# Reshaping a helical minibinder against a pyridoxamine 5'-phosphate oxidase family protein

Target, a pyridoxamine 5'-phosphate oxidase family protein: MRDDIYFDPNTVEWVMTHCNVAQLGVQDGDSVYIVPVHFGFELDEQQHFCLYFHGNDAGKRARLMKADPHVGVEMCSDYQLLPAARDCLFSASFHSVIGKGTVKELAAAEDKVHALTVMMHHYVARMPHPLTEDMVKQVHVWRVDLDEVACKVKNPNENDQQILKEFGHQVDVPDAVSSSSQKADAKEPMD

Starting binder, 63 residues: NEKIERMKELLEEARKASGEERRELYDEFIDVFEKIPDDSEYAKEKDRLYLKMLLAMIGDDEN

Co-folded model of the target and the binder:
Amino acid sequence: MRDDIYFDPNTVEWVMTHCNVAQLGVQDGDSVYIVPVHFGFELDEQQHFCLYFHGNDAGKRARLMKADPHVGVEMCSDYQLLPAARDCLFSASFHSVIGKGTVKELAAAEDKVHALTVMMHHYVARMPHPLTEDMVKQVHVWRVDLDEVACKVKNPNENDQQILKEFGHQVDVPDAVSSSSQKADAKEPMD
Amino acid sequence: NEKIERMKELLEEARKASGEERRELYDEFIDVFEKIPDDSEYAKEKDRLYLKMLLAMIGDDEN
Repeated sequence: MRDDIYFDPNTVEWVMTHCNVAQLGVQDGDSVYIVPVHFGFELDEQQHFCLYFHGNDAGKRARLMKADPHVGVEMCSDYQLLPAARDCLFSASFHSVIGKGTVKELAAAEDKVHALTVMMHHYVARMPHPLTEDMVKQVHVWRVDLDEVACKVKNPNENDQQILKEFGHQVDVPDAVSSSSQKADAKEPMD
Repeated sequence: NEKIERMKELLEEARKASGEERRELYDEFIDVFEKIPDDSEYAKEKDRLYLKMLLAMIGDDEN
């Protein structure tokens, strides 16, 4: 595998769109605390990514983020184990994003309305009714500004290959080694 | 208020449900929500319940 990692905003955005959960890594003294969050994301005018999530202000995650705003982010999607005719040759296809940045809590109600609306649109095509500032003013909403981000598209299928080519990438590595349904007994653990 | 109490019941029942049943309970919730005028004395409470429903739909209900 020579090059299955991409940095351009279009490709990263495409992968993020299909991820449902982000793993947020925060500093916990001499250790790392990892928590899953539902999120929304958007690109700013400079093509930099930001993520939004919400959560209470009293828990461990909130305390740690206030103590040190540096965070790591990971998300993945579309995992498929690709069995092969020989069991030891199995592989997997998947999409993933990794990144890092800084987190802050949003203070202005208008910013919370925007962030929560972006979050909901990540999961639903339409909200029944718009959010208002009065509705959200007491919600704790957090924003991560990513200063480094990359995505990986491992063993792209035909549709993935077409999309990557439309974004201007050469797809030099085809699908995983040939698979056979008769040899589907080897598995890669989920995580 | 009868509509407010119904909305609360639907959220609790939706919390216990999954799949299509949960979706149907949320659909009924929205129907009741829309029957409360925005200038009602209950507007603040219906808005609080609406936000609670939205956050529950993505699994981030913090209350």

The site on the target combines a largely nonpolar helical surface (including Met120, Tyr123, Met135 and Val136), a loop carrying Pro128 and His129, and the histidines His38 and His54. The starting binder meets the loop with helix 2 and with Tyr50 of helix 3. Helix 3 also covers the nonpolar surface, while the C-terminal tail reaches the target's His38.

All structures and changes in binding described here are computational predictions, with no measurement to confirm them. Edits are always in the binder, and each mutant is made from and compared with the parent, the best design so far.

## Helix 3 and the target's methionines

The double edit p.Phe33His/p.Leu51Met is computed to be unfavorable. In the parent, Phe33 of helix 2 rests against the target's His129, and Leu51 of helix 3 against its Met135 and Val136. Histidine makes the first position more polar, and methionine makes the second more flexible. The mutant cannot be placed reliably on the target, so its contacts are unknown, and either edit could be responsible.

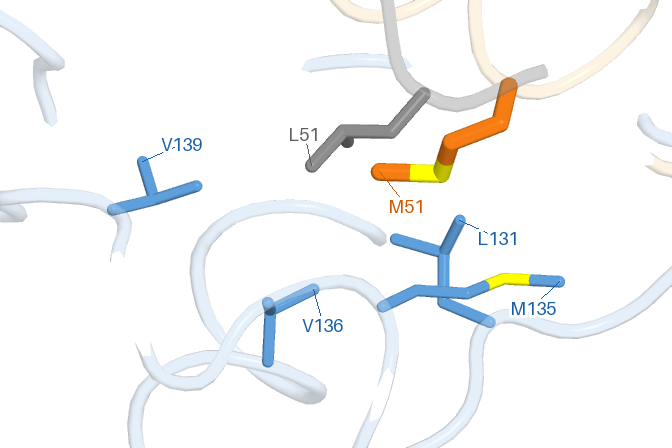
The p.Leu51Met edit near the target's Leu131, Met135, Val136 and Val139, with the old side chain in gray, the new one in orange and target residues in blue. Each close-up shows one of several predicted models, with close polar atoms joined by dashes; some don't hold up in repeat predictions, and the text doesn't count them.

With p.Leu51Arg, the result is a predicted loss. Again no dependable binding mode emerges, but here a single edit accounts for it. Leucine's neighbors on the target, Met135 and Val136, offer nothing to balance a positive charge, so a long, charged side chain probably fits poorly among them.

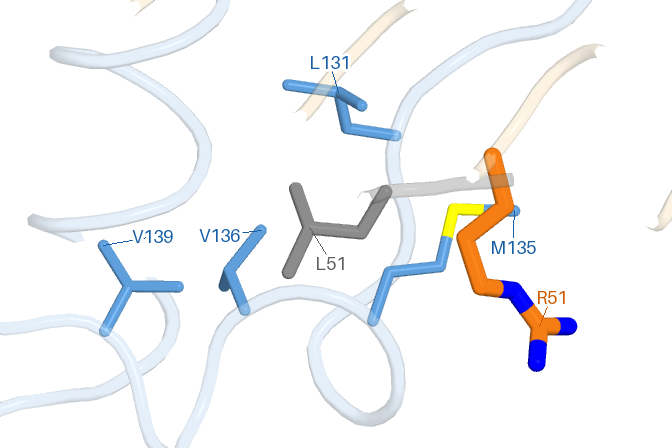
The p.Leu51Arg edit near the target's Leu131, Met135, Val136 and Val139.

The mutant p.Asp47Tyr/p.Ile58Ser/p.Glu62Arg is inferior by the score, and its position on the target is uncertain. In the parent, Asp47 of helix 3 touches the target's Met135, Ile58 lies against its Met120 and Tyr123, and Glu62 in the tail only grazes its Gly55 and Asn56. Replacing isoleucine with a small, polar serine plausibly strips away useful nonpolar surface, though the bulkier residue at 47 or the charge reversal at 62 may also contribute.

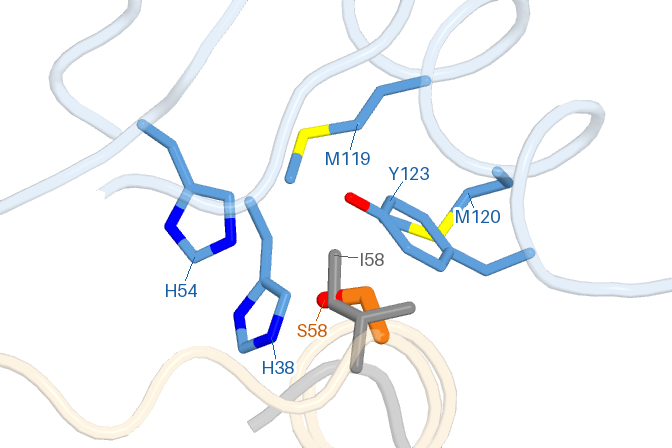
The p.Ile58Ser edit with the target's His38, His54, Met119, Met120 and Tyr123.

## The tail and the target's His38

The edit p.Asp60Glu leaves predicted binding about the same. Asp60 touches and hydrogen-bonds to the target's His38, whereas the longer glutamate rests against its His54. The binder shifts, bringing its Met57 onto the target's Val124 while its Glu34 stops leaning on the target's His129. These changes may roughly cancel, and the parent stays.

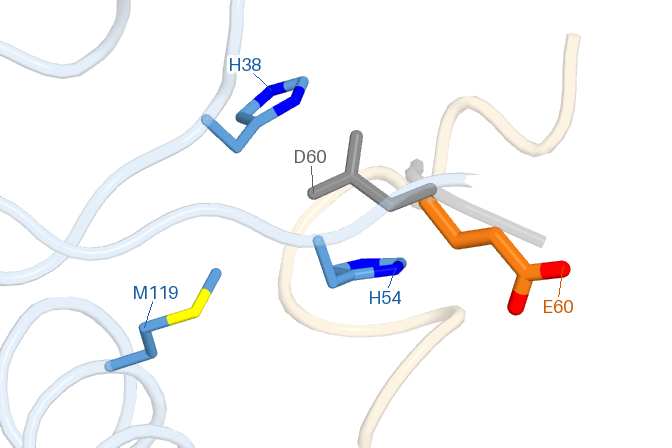
The p.Asp60Glu edit with the target's His38, His54 and Met119.

At the same position, p.Asp60Phe is computed to be neutral. The phenyl ring keeps contact with the target's His38 but cannot form aspartate's hydrogen bond. Since two quite different replacements give up that bond at no clear cost, it is probably dispensable. Asp60 is retained.

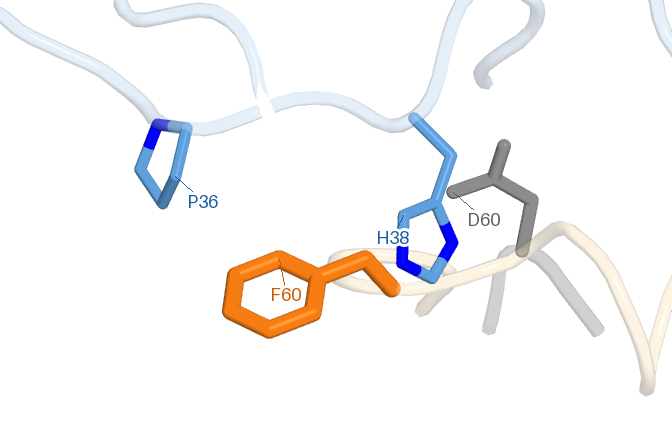
The p.Asp60Phe edit near the target's Pro36 and His38, with the old binder laid onto the new pose.

## Helices 2 and 3, between the target's His129 and His54

The modelled interface improves with p.Val32Ala/p.Phe33Tyr. Position 32 in helix 2 has no consistent contact with the target as either valine or alanine, and Tyr33 lies against the target's His129 just as phenylalanine does. The contacts therefore do not explain the gain. Alanine generally favors a helix more than valine, and tyrosine adds a hydroxyl while keeping the ring, but neither edit can be credited alone. Both pass into the new parent.

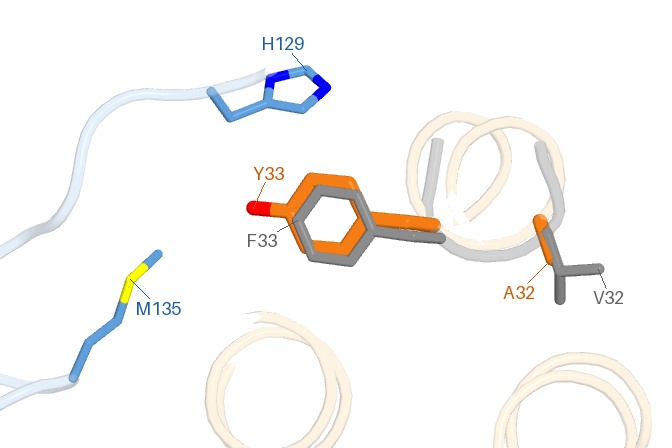
The p.Val32Ala/p.Phe33Tyr edits, with the target's His129 and Met135.

A predicted loss follows from p.Asp47Thr. Aspartate touches the target's Met135, while threonine meets its His129, with the binder in a different pose. Threonine is uncharged, branches close to the backbone and is not a strong helix former, any of which might alter how helix 3 sits. The new contact alone does not reveal the cause.

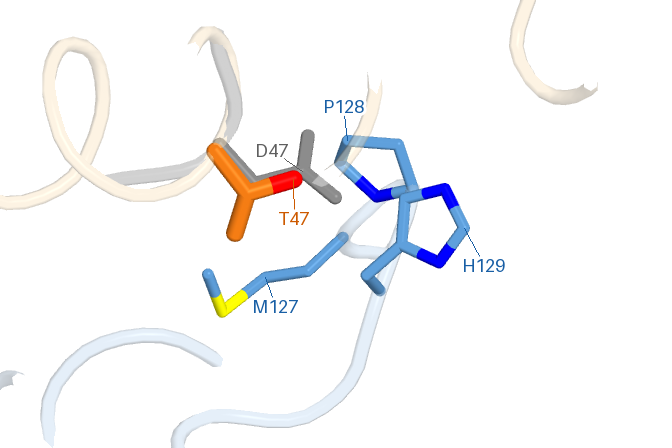
The p.Asp47Thr edit with the target's Met127, Pro128 and His129, with the old binder laid onto the new pose.

The mutant p.Leu55Phe is superior by the score. Leu55 in helix 3 touches the target's His54, and phenylalanine keeps that contact while extending to its Met119. The binder's Ile58 also gains contact with the target's His38. A broad aromatic ring suits both histidine and methionine neighbors, and it probably fills space that leucine leaves open. Phe55 joins the parent.

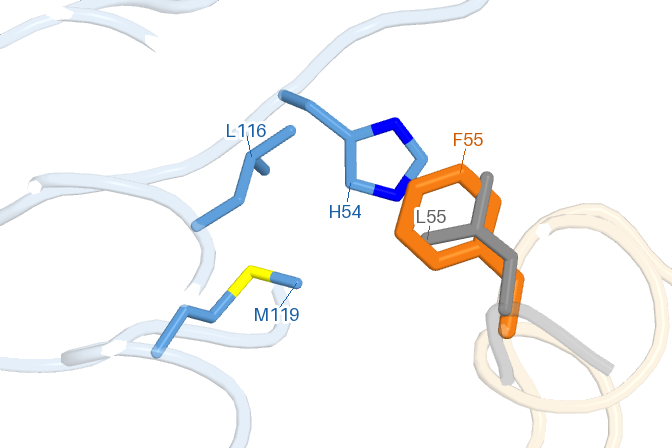
The p.Leu55Phe edit with the target's His54, Leu116 and Met119.

With p.Tyr33His/p.Asp47Tyr/p.Leu51Trp, the modelled interface deteriorates sharply. His33 stays against the target's His129 and adds a hydrogen bond to it, while Tyr47 moves from the target's Met135 to His129. Leu51, which in this parent only brushes the nonpolar patch around the target's Met135, becomes a tryptophan touching both His129 and Met135.

The binder shifts, so that its Ile30 touches the target's Arg126, its Asp31 forms a salt bridge with that arginine, and its Met57 reaches the target's Met120. However, the binder's Glu34 loses its hydrogen bond and contact with the target's His129, and its Tyr50 leaves the target's Met135. The new rings may together crowd the region around His129. New contacts do not ensure better predicted binding when established ones are displaced.

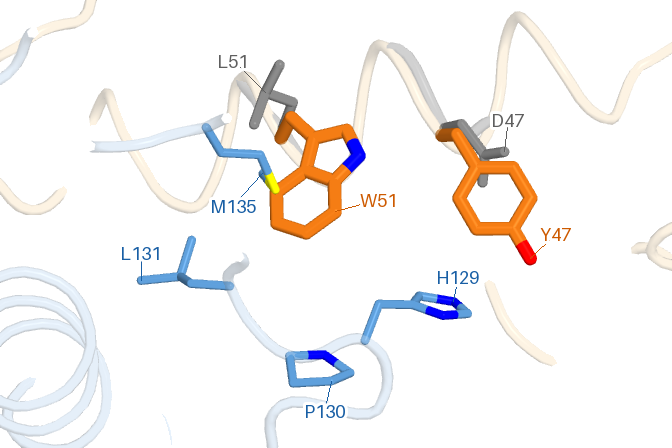
The p.Asp47Tyr/p.Leu51Trp edits with the target's His129, Pro130, Leu131 and Met135, with the old binder laid onto the new pose.

The single edit p.Ile58Gly is computed to be strongly unfavorable. Ile58 sits against the target's His38, Met120 and Tyr123, and its backbone hydrogen-bonds to His38. With glycine, the model finds no trustworthy placement. Removing the side chain takes away nonpolar surface and probably loosens the end of helix 3. This agrees with the loss seen in the mutant containing Ser58 and marks isoleucine as a likely anchor.

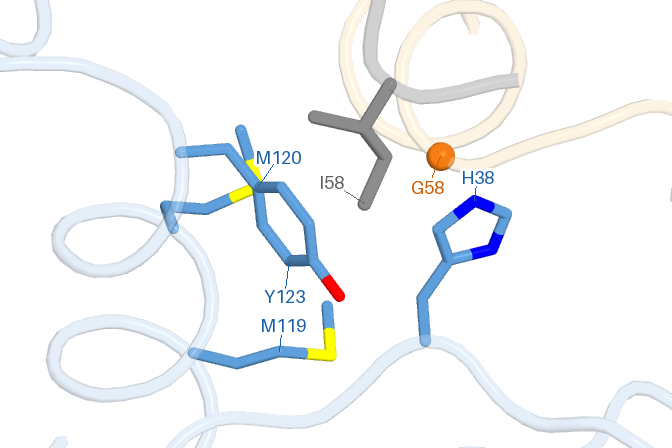
The p.Ile58Gly edit with the target's His38, Met119, Met120 and Tyr123, with the mutant laid onto the parent's pose.

Reverting position 33 with p.Tyr33Phe makes no appreciable difference to the score. Either ring lies against the target's His129, and the binder's Leu54 picks up contact with the target's Met127. The hydroxyl thus seems unimportant in this parent. Ala32 may have contributed to the earlier gain, although it is never tested alone. Tyr33 stays.

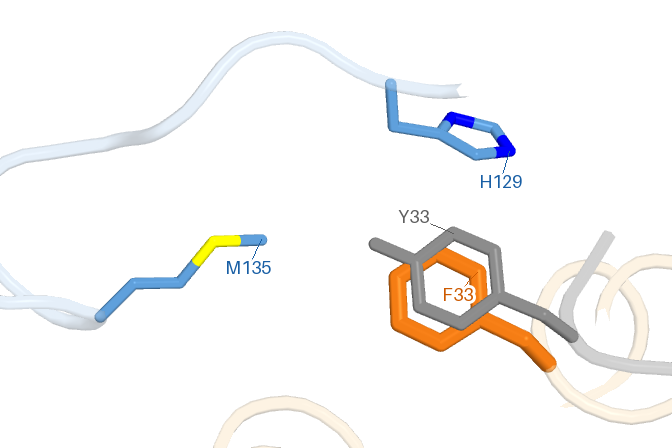
The p.Tyr33Phe edit with the target's His129 and Met135.

For p.Tyr50Thr/p.Phe55Ala/p.Ile58Leu, the predicted loss is large, and the binding mode is left unresolved. In the parent, Tyr50 touches the target's Pro128, His129 and Met135 and hydrogen-bonds to the backbone of His129. Threonine is probably too short to do the same. Alanine removes the ring that meets the target's His54 and Met119, and leucine reshapes the anchor against its His38, Met120 and Tyr123. The shares of these edits cannot be separated, so Leu58 alone remains an open question.

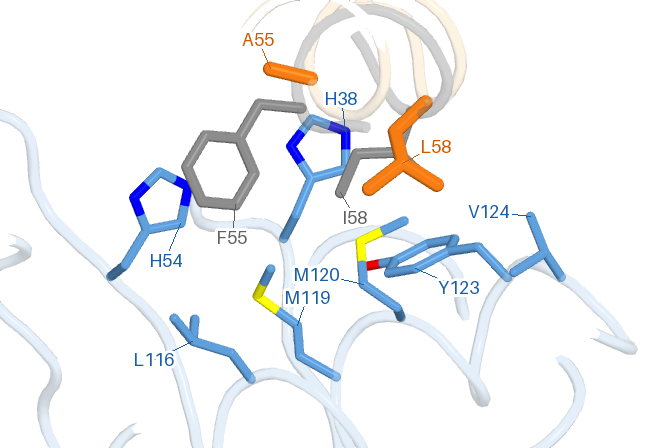
The p.Phe55Ala/p.Ile58Leu edits near the target's His38, His54, Met119, Met120 and Tyr123, with the mutant laid onto the parent's pose.

## The target's Pro128 loop and the wider interface

The helix 2 mutant p.Tyr26Phe/p.Ile30Val/p.Glu34Asp yields a predicted gain. Tyr26 makes no lasting contact with the target, but Phe26 settles against its Pro128, and the smaller Val30 keeps isoleucine's contact with that proline. Asp34 preserves the hydrogen bond to the target's His129, without glutamate's additional packing.

Elsewhere, the binder's Asp27 forms a salt bridge with the target's Arg126, and its Leu54 reaches the target's Met127. Phe55 trades the target's Met119 for Met120, while Tyr50 loses contact with the target's Pro128 and Ile58 its packing against the target's His38. Slightly smaller side chains may let helix 2 nestle closer to the loop, but no edit is isolated. All three enter the parent.

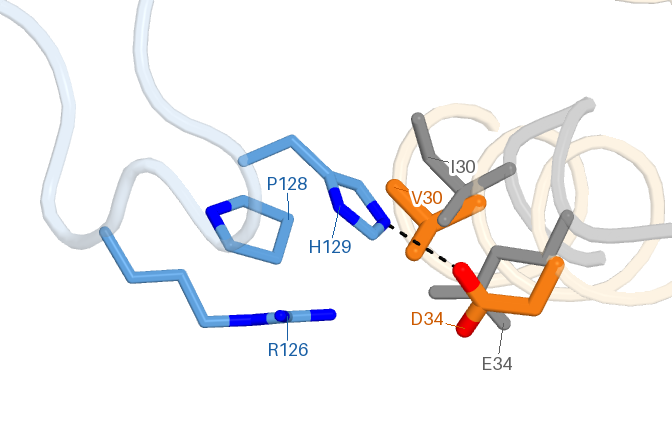
The p.Ile30Val/p.Glu34Asp edits with the target's Arg126, Pro128 and His129.

The pair p.Tyr50Asp/p.Leu51His is markedly inferior by the score, with no reliable structure for the complex. Aspartate replaces the ring that spans the target's His129 and Met135 and hydrogen-bonds to the His129 backbone. Histidine brings polarity to a position that skims the target's Leu131, Met135, Val136 and Val139. Both changes plausibly suit this nonpolar area badly, though losing Tyr50 removes the more substantial contacts.

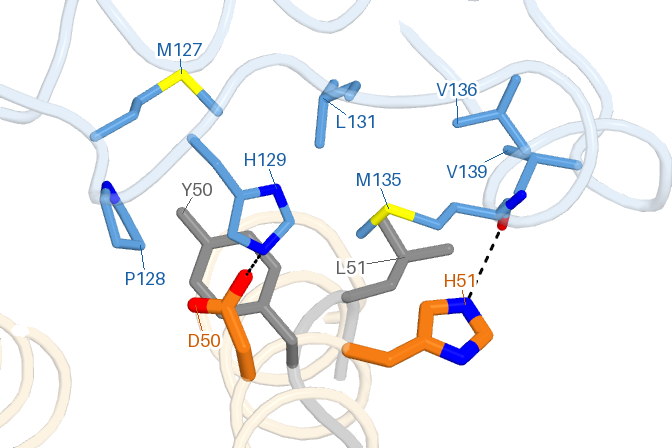
The p.Tyr50Asp/p.Leu51His edits near the target's His129, Leu131, Met135, Val136 and Val139.

Predicted binding is essentially unchanged by p.Asp61Glu. Neither acid at this tail position holds a contact with the target, and the charge is conserved, so little effect is to be expected. The parent keeps Asp61.

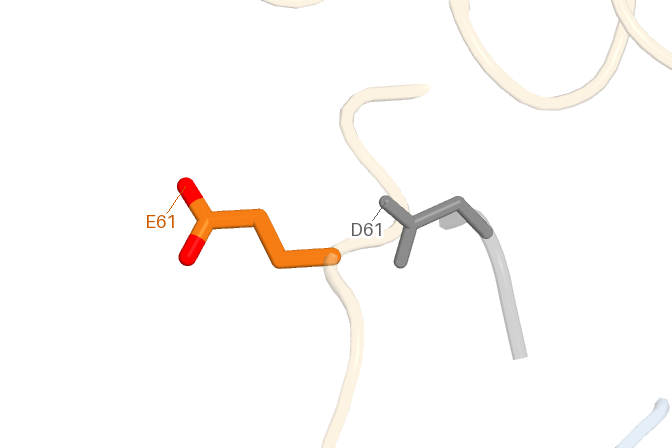
The p.Asp61Glu edit, with the old binder laid onto the new pose and no target residue near enough to draw.

The combination p.Tyr33Phe/p.Asp34Gln/p.Leu54Met is computed to be highly unfavorable. Phe33 still meets the target's His129, but Gln34 loses aspartate's hydrogen bond to it and only grazes the target's Pro128. In helix 3, Met54 keeps leucine's contact with the target's Met120 but not with its Met127. Because Phe33 is neutral in an earlier parent, positions 34 and 54 are the likelier causes, singly or together.

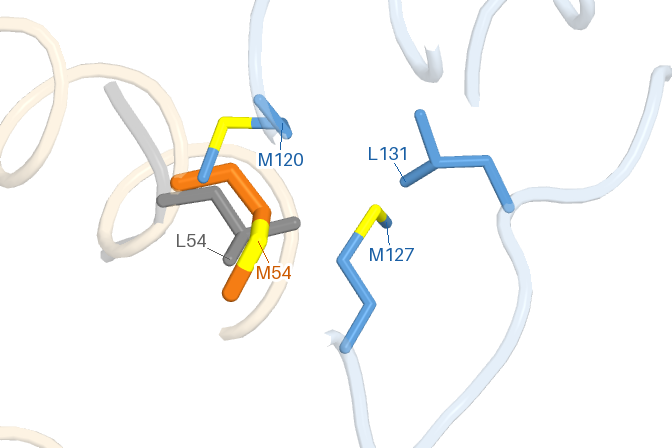
The p.Leu54Met edit with the target's Met120, Met127 and Leu131.

## The resulting complex

The best design overall carries p.Tyr26Phe/p.Ile30Val/p.Val32Ala/p.Phe33Tyr/p.Glu34Asp/p.Leu55Phe. It is far superior to the starting binder by the score, and its interface is predicted with confidence. In this model, Phe55 also reaches the target's Leu116, and the tail's Asp60 and Asn63 both hydrogen-bond to the target's His54.

Final binder: NEKIERMKELLEEARKASGEERRELFDEFVDAYDKIPDDSEYAKEKDRLYLKMLFAMIGDDEN

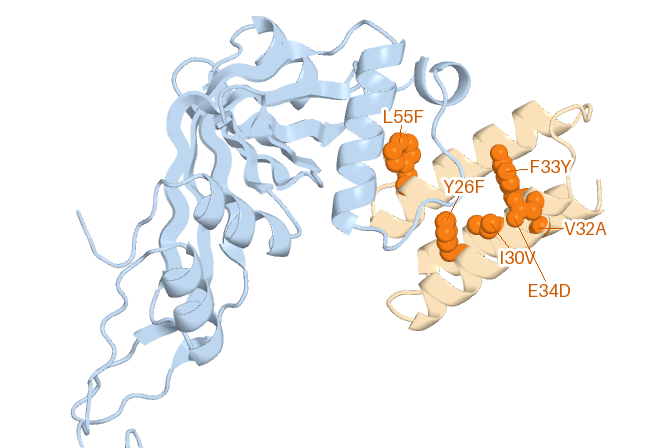
The whole final complex, with the target in pale blue, the binder in pale orange and side chains that differ from the start as orange spheres.

## What this target wants from a binder

Along helix 3, the predictions favor nonpolar side chains of suitable shape: Ile58 against the target's Met120 and Tyr123, an aromatic Phe55 beside its His54, and Leu54 between its Met120 and Met127. They also favor keeping Tyr50, which links the target's Met135 to its His129 backbone, although the evidence for positions 50 and 54 comes from combined edits.

On helix 2, the favored arrangement puts Phe26 and Val30 against the target's Pro128, tyrosine or phenylalanine at 33 beside its His129, and an acid at 34 to hydrogen-bond with that histidine. Asp27 pairs with the target's Arg126. Tail positions 60 and 61 tolerate the replacements tried.

The predictions argue against removing the side chain at 58, placing arginine at 51 or threonine at 47, and combining bulky rings at 47 and 51 with histidine at 33. Mutants that replace Tyr50 with a short, polar residue also fare poorly, as do those that lose the hydrogen bond from position 34 to the target's His129.